Swaps in a minibinder against a Cerasibacillus DUF1871 protein

Our target is a DUF1871 domain-containing protein from Cerasibacillus.

Target sequence: MINKIATDIVKRHIDRWDPFDLLYLGAPDDEYDTEVEMIVKEFSRIQNENDLAEIIQDTFNKMFGTEQFTNEKCQPIALLIWQDILKAKK

Starting binder: GLVADLYSRLSDRPDLLLQFRRDLAHAAWDLKEEAAARGLTIRDVPEEAVDAVREEYEEVAAQ

Folding the sequences together gives this model.
Amino acid sequence: MINKIATDIVKRHIDRWDPFDLLYLGAPDDEYDTEVEMIVKEFSRIQNENDLAEIIQDTFNKMFGTEQFTNEKCQPIALLIWQDILKAKK
Amino acid sequence: GLVADLYSRLSDRPDLLLQFRRDLAHAAWDLKEEAAARGLTIRDVPEEAVDAVREEYEEVAAQ
Repeated sequence: MINKIATDIVKRHIDRWDPFDLLYLGAPDDEYDTEVEMIVKEFSRIQNENDLAEIIQDTFNKMFGTEQFTNEKCQPIALLIWQDILKAKK
Repeated sequence: GLVADLYSRLSDRPDLLLQFRRDLAHAAWDLKEEAAARGLTIRDVPEEAVDAVREEYEEVAAQ
């Protein structure tokens, strides 16, 4: 149950974020789903939005073979996700 | 569009599909920087990102 809720929240935000514009360019709806799953798997270790930003950074850098994602760049999306996660826990 | 077609045609070759997504993402990222220098966004010039990978993957997808 909680993993499904977390997955839905993370996927909604990651797809809207679309950091490489892949969905905009025509990639299928499940384009980022592997990254979403990797992020949700780490949720038991996340205590705040900064922890989440680090996980997002590491996931996208690893999966796309880049170093372009930083904690600072990932903080805004991490905050939006974390706020919705906290709301869902109420 | 061409990107959706390539994703579909590569769907049964997962290693190539994964490489394609990386190459397209890198091309889109590089183009985003170039477009910004021109006062544009990648959404003003989406064909340029696709062109960066099109020839290579159209040939591979046809095999």

Every structure and binding change here is a computed prediction, with nothing measured in the lab.

1. We begin with p.Arg21Gln/p.Ala28His, in the binder's second helix. Arg21 forms salt bridges with target Glu31 and Glu35 and rests against Phe64, while binder Ala28 grazes target Phe20 and Leu25. The mutant scores far below the parent sequence. It has no reliable pose; losing the charge pairing is a plausible cause, though the bulkier histidine may contribute.

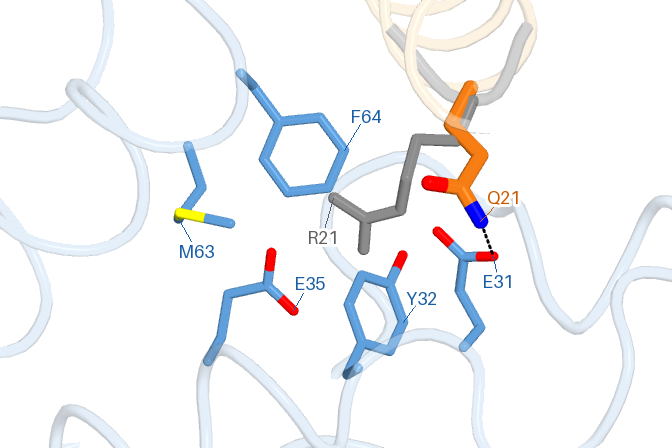
The p.Arg21Gln swap, old side chain gray and new orange, with target residues including Glu31, Glu35 and Phe64 in blue. Throughout, dashed lines are the polar contacts of just the one model drawn; the description keeps to bonds found in a majority of the models.

2. Next comes p.Ala25Val/p.Ile42Leu. Ala25, in helix two, nestles against target Phe20, Leu22 and Phe64, and the binder's loop residue Ile42 touches target Asp21. The modelled interaction gets weaker. The binder cannot be placed with confidence, so crowding by valine is only a guess.

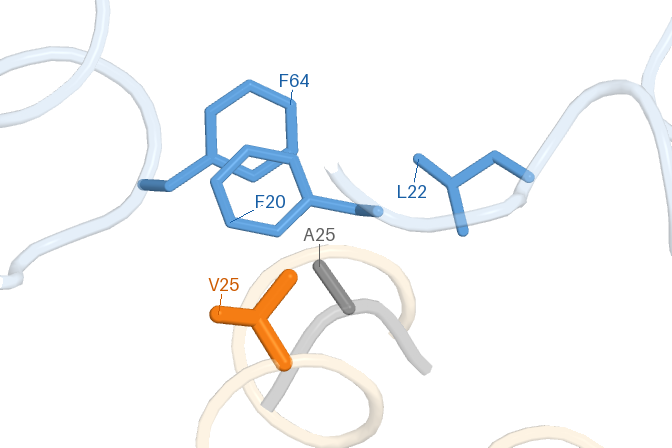
The p.Ala25Val swap with target Phe20, Leu22 and Phe64.

3. In p.Leu24Ala/p.Arg43Glu, we replace a helix-two leucine touching target Leu22 and Leu25, and a loop arginine that pairs with target Asp21 and lies against Tyr24. This mutant ranks worse. Alanine only brushes target Leu22, and glutamate finds no lasting partner. Lost hydrophobic packing and repulsion from target Asp21 could both matter.

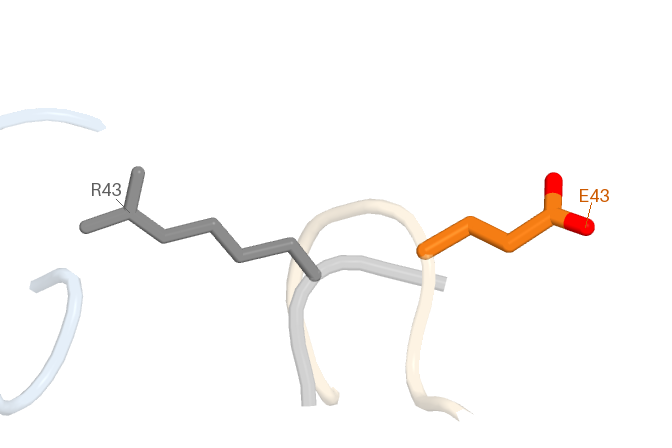
The p.Arg43Glu swap, with the old binder overlaid on the new pose and no target residue near enough to draw.

4. Now consider p.Arg22Gln/p.Glu59Arg. Arg22, in helix two, hydrogen-bonds to the target backbone at Lys62 and Met63 and touches Phe64; binder Glu59, in helix three, has no steady target partner. The pair is predicted to strengthen binding greatly, and the mutant becomes the parent sequence. Glutamine keeps the Met63 and Phe64 contacts, while Arg59 stays unengaged. The contacts don't clearly explain the gain, and neither swap can take sole credit.

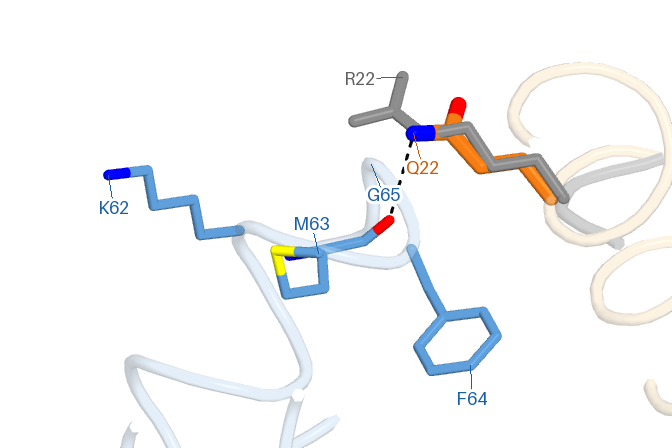
The p.Arg22Gln swap with target Lys62, Met63, Phe64 and Gly65.

5. The single swap p.Tyr7Asn changes a helix-one residue that lies across target Ala27, Pro28 and Glu31, hydrogen-bonding to the last. It is computed to be highly unfavorable, and no dependable pose emerges. Asparagine probably lacks both the ring's packing surface and its reach.

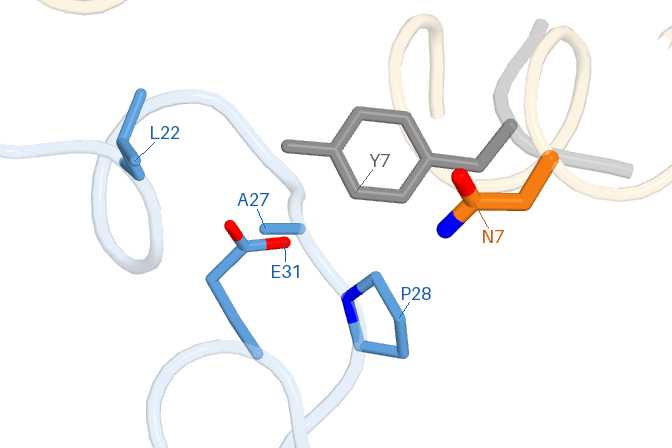
The p.Tyr7Asn swap with target Leu22, Ala27, Pro28 and Glu31.

6. Take p.Val3Phe/p.Arg43Trp. Val3, in helix one, sits against target Leu25, Gly26 and Ala27, and binder Arg43 now touches just target Tyr24. The mutant ranks far worse. Both aromatics keep those partners, but binder Ala4 loses its backbone hydrogen bond to target Gly26, suggesting that added bulk displaces the helix.

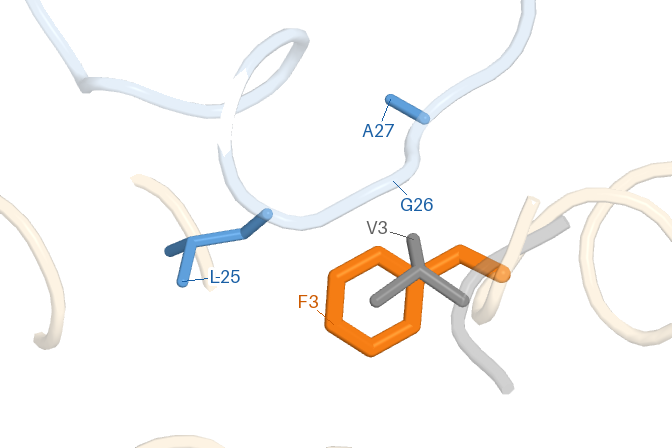
The p.Val3Phe swap with target Leu25, Gly26 and Ala27.

7. With p.Ala4Ser/p.Leu24Met/p.Arg43Asp, we change the alanine bonded to target Gly26, along with residues touching target Leu22 and Tyr24. The modelled interaction gets much weaker. Serine and methionine merely skim their partners, and aspartate has none. Loosening three contacts together probably accounts for the drop.

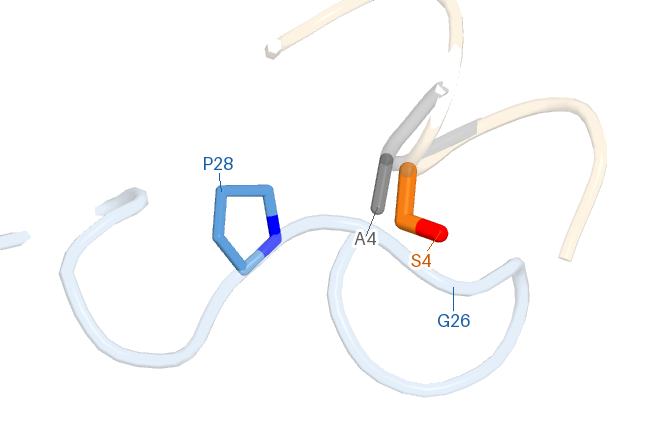
The p.Ala4Ser swap with target Gly26 and Pro28.

8. Serine returns in p.Ala4Ser/p.Gln22Tyr/p.Ala49Phe. Ala4 and Gln22 bond to the target backbone at Gly26 and Met63, and binder Ala49, in helix three, grazes target Leu25. This scores far below the parent sequence. Serine keeps its backbone bond and phenylalanine meets target Leu25, but tyrosine lies on target Phe64 and Gly65 without bonding to Met63. That missing bond may be part of the cost.

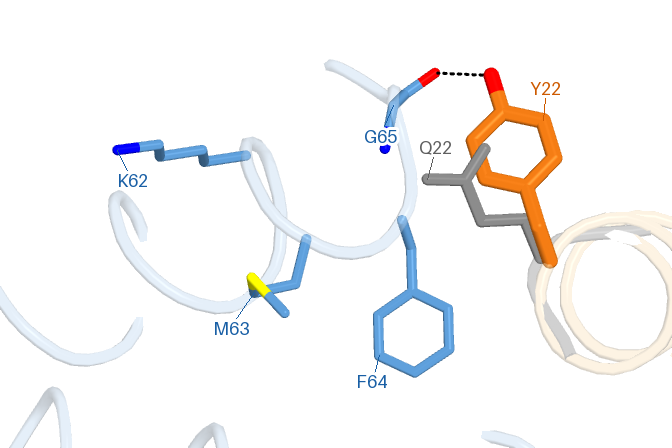
The p.Gln22Tyr swap with target Lys62, Met63, Phe64 and Gly65.

9. We move to p.Val3Ile/p.Trp29Phe/p.Lys32Arg. Val3 touches the target's Leu25 loop. In binder helix two, Trp29 covers target Phe20 and Gln68, while the lysine bonds to target Pro19's backbone and pairs with Asp21. These swaps are predicted to weaken binding sharply. Isoleucine and phenylalanine keep their partners and arginine keeps the salt bridge, but the bonds to target Pro19 and Gly26 disappear. Shape seems to matter even when chemistry is conserved.

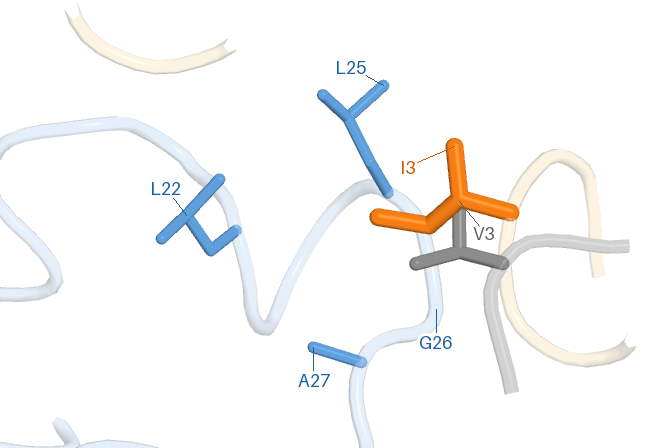
The p.Val3Ile swap with target Leu22, Leu25, Gly26 and Ala27.

10. The swap p.Val50Glu alters a helix-three residue with no persistent target contact. It is computed to be favorable and joins the parent sequence. Glutamate finds no steady partner either, but binder Val3 gains a backbone bond to target Leu25, and binder Ala4 meets target Pro28. The benefit looks indirect, perhaps through a reseating of helix one.

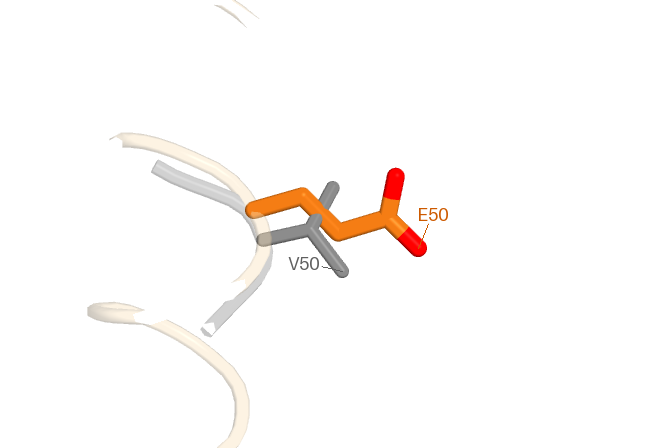
The p.Val50Glu swap, with no target residue near enough to draw.

11. In p.Leu18Arg/p.His26Asn/p.Ala28Val, all three sites lie in helix two. Leu18 has no regular target partner, His26 bonds to the target backbone at Phe64 and Gly65, and the alanine brushes target Phe20 and Leu25. The mutant scores above the parent sequence and replaces it. Arginine remains unengaged, asparagine keeps the Phe64 bond, and valine settles against target Leu25. Filling that hydrophobic gap may help, though no mutant isolates it.

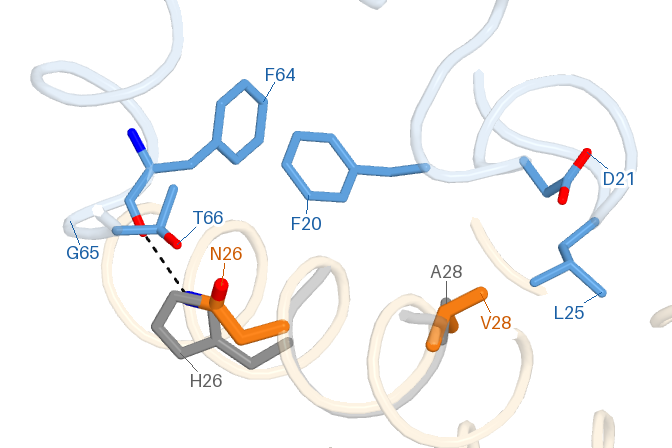
The p.His26Asn/p.Ala28Val swaps with target residues including Phe20, Leu25, Phe64 and Gly65.

12. Now we try p.Val3Phe/p.Arg21Leu. Val3 contacts target Leu25 and Ala27, and binder Arg21 bridges target Glu31 and Glu35. The mutant ranks much worse. Leucine cannot form those salt bridges and hardly reaches the target, while helix one loses both backbone bonds to it. Either loss could be responsible.

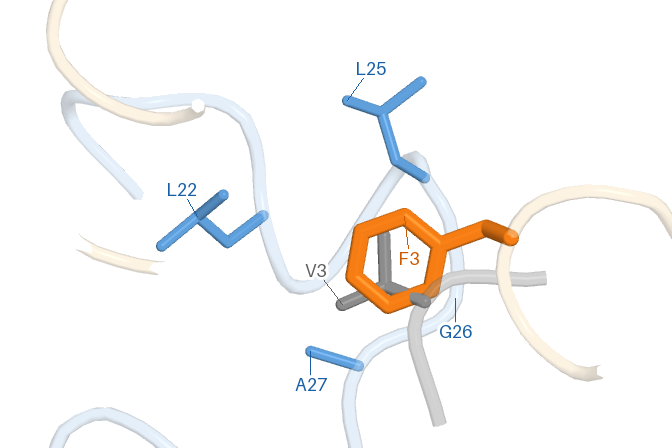
The p.Val3Phe swap with target Leu22, Leu25, Gly26 and Ala27.

13. For p.Ala25Val/p.Ile42Tyr, the alanine starts against target Phe20 and Phe64, and the isoleucine against target Asp21 and Tyr24. The pair is computed to be strongly unfavorable. Tyrosine trades target Tyr24 for Leu25. Valine keeps both phenylalanines, but binder Gln22 and Asn26 lose their bonds to the target backbone, as though its extra bulk props helix two away.

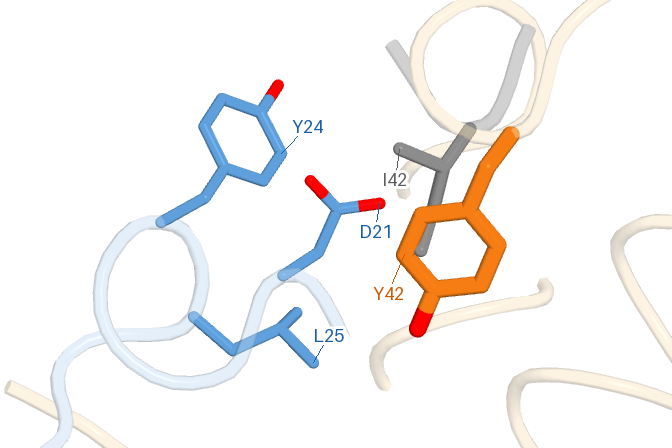
The p.Ile42Tyr swap with target Asp21, Tyr24 and Leu25.

14. The neighboring swaps p.Leu24Gln/p.Ala25Leu replace a leucine touching target Leu22 and that same alanine beside target Phe20 and Phe64. The modelled interaction gets far weaker, with no trustworthy pose. A polar group on a hydrophobic patch and crowding at binder position 25 are both plausible reasons.

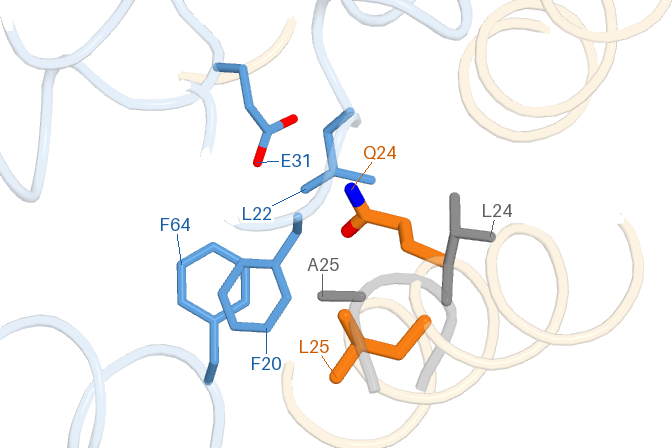
The p.Leu24Gln/p.Ala25Leu swaps with target Phe20, Leu22, Glu31 and Phe64.

15. Consider p.Val3Leu/p.Gln22Tyr/p.Val53Leu. Val3 and Gln22 bond to the target backbone at Leu25 and Met63, and binder Val53, in helix three, skims target Leu25. The mutant scores far below the parent sequence. Both bonds vanish, Leu53 has no steady contact, and binder Ala4 comes off the target loop. Although Leu3 touches more target residues, larger side chains again appear to disturb the close fit.

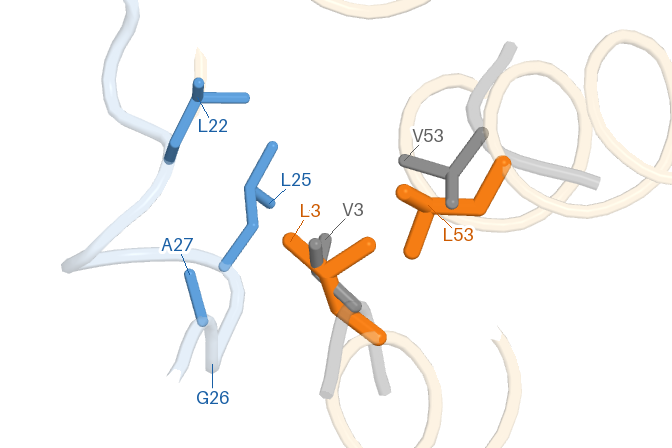
The p.Val3Leu/p.Val53Leu swaps with target Leu22, Leu25, Gly26 and Ala27.

16. We turn to p.Gly1Ser/p.Gln22Arg/p.Asn26Gln. The terminal glycine grazes target Gly26, while binder Gln22 and Asn26 bond to the target backbone at Met63 and Phe64. Predicted binding is essentially unchanged, and the parent sequence stays. Serine bonds to target Gly26 and arginine to target Lys62 and Met63, but binder positions 3, 4 and 26 lose their hydrogen bonds to the target. Gains and losses may cancel.

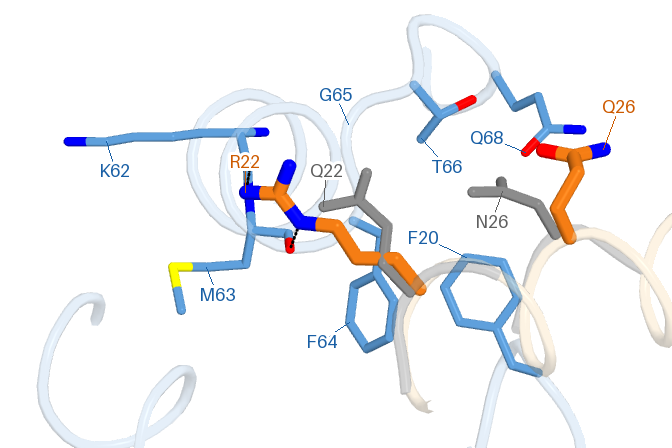
The p.Gln22Arg/p.Asn26Gln swaps with target residues including Lys62, Met63, Phe64, Thr66 and Gln68.

The best design is mutant 11, which ranks far better than the start and has a confidently predicted interface. Altogether it carries p.Leu18Arg/p.Arg22Gln/p.His26Asn/p.Ala28Val/p.Val50Glu/p.Glu59Arg.

Final binder: GLVADLYSRLSDRPDLLRQFRQDLANAVWDLKEEAAARGLTIRDVPEEAEDAVREEYERVAAQ

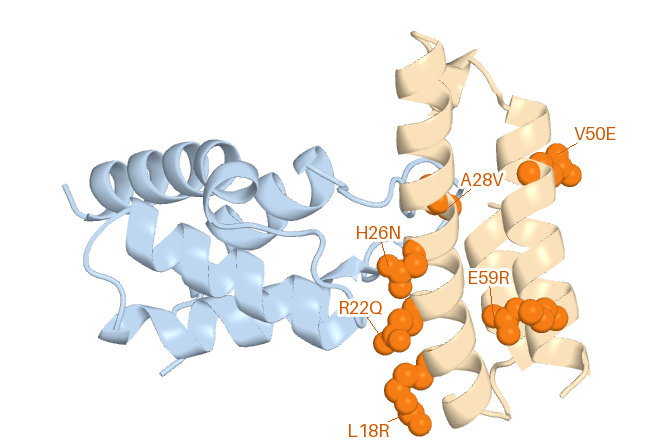
The final complex, target pale blue and binder pale orange, with side chains that differ from the start as orange spheres.

So what does this target want? In binder helix one, the predictions favor compact Val3 and Ala4 against the target's Leu25 to Pro28 loop, and aromatic Tyr7 reaching target Glu31. In helix two, they favor positive Arg21 and Lys32 opposite the target's acids, with Leu24, a small Ala25, Val28 and a broad Trp29 covering its leucines and phenylalanines. Hydrogen-bond donors at binder positions 22 and 26 suit the target backbone around Phe64, and binder Ile42 and Arg43 rest on target Tyr24. Away from the interface, binder Glu50 is favored over valine.

The predictions argue against enlarging binder positions 3 or 25, shortening Tyr7, neutralizing Arg21, or placing tyrosine at 22 or an acid at 43. Only positions 7 and 50 are tested alone, so the remaining advice is inferred from swaps made together.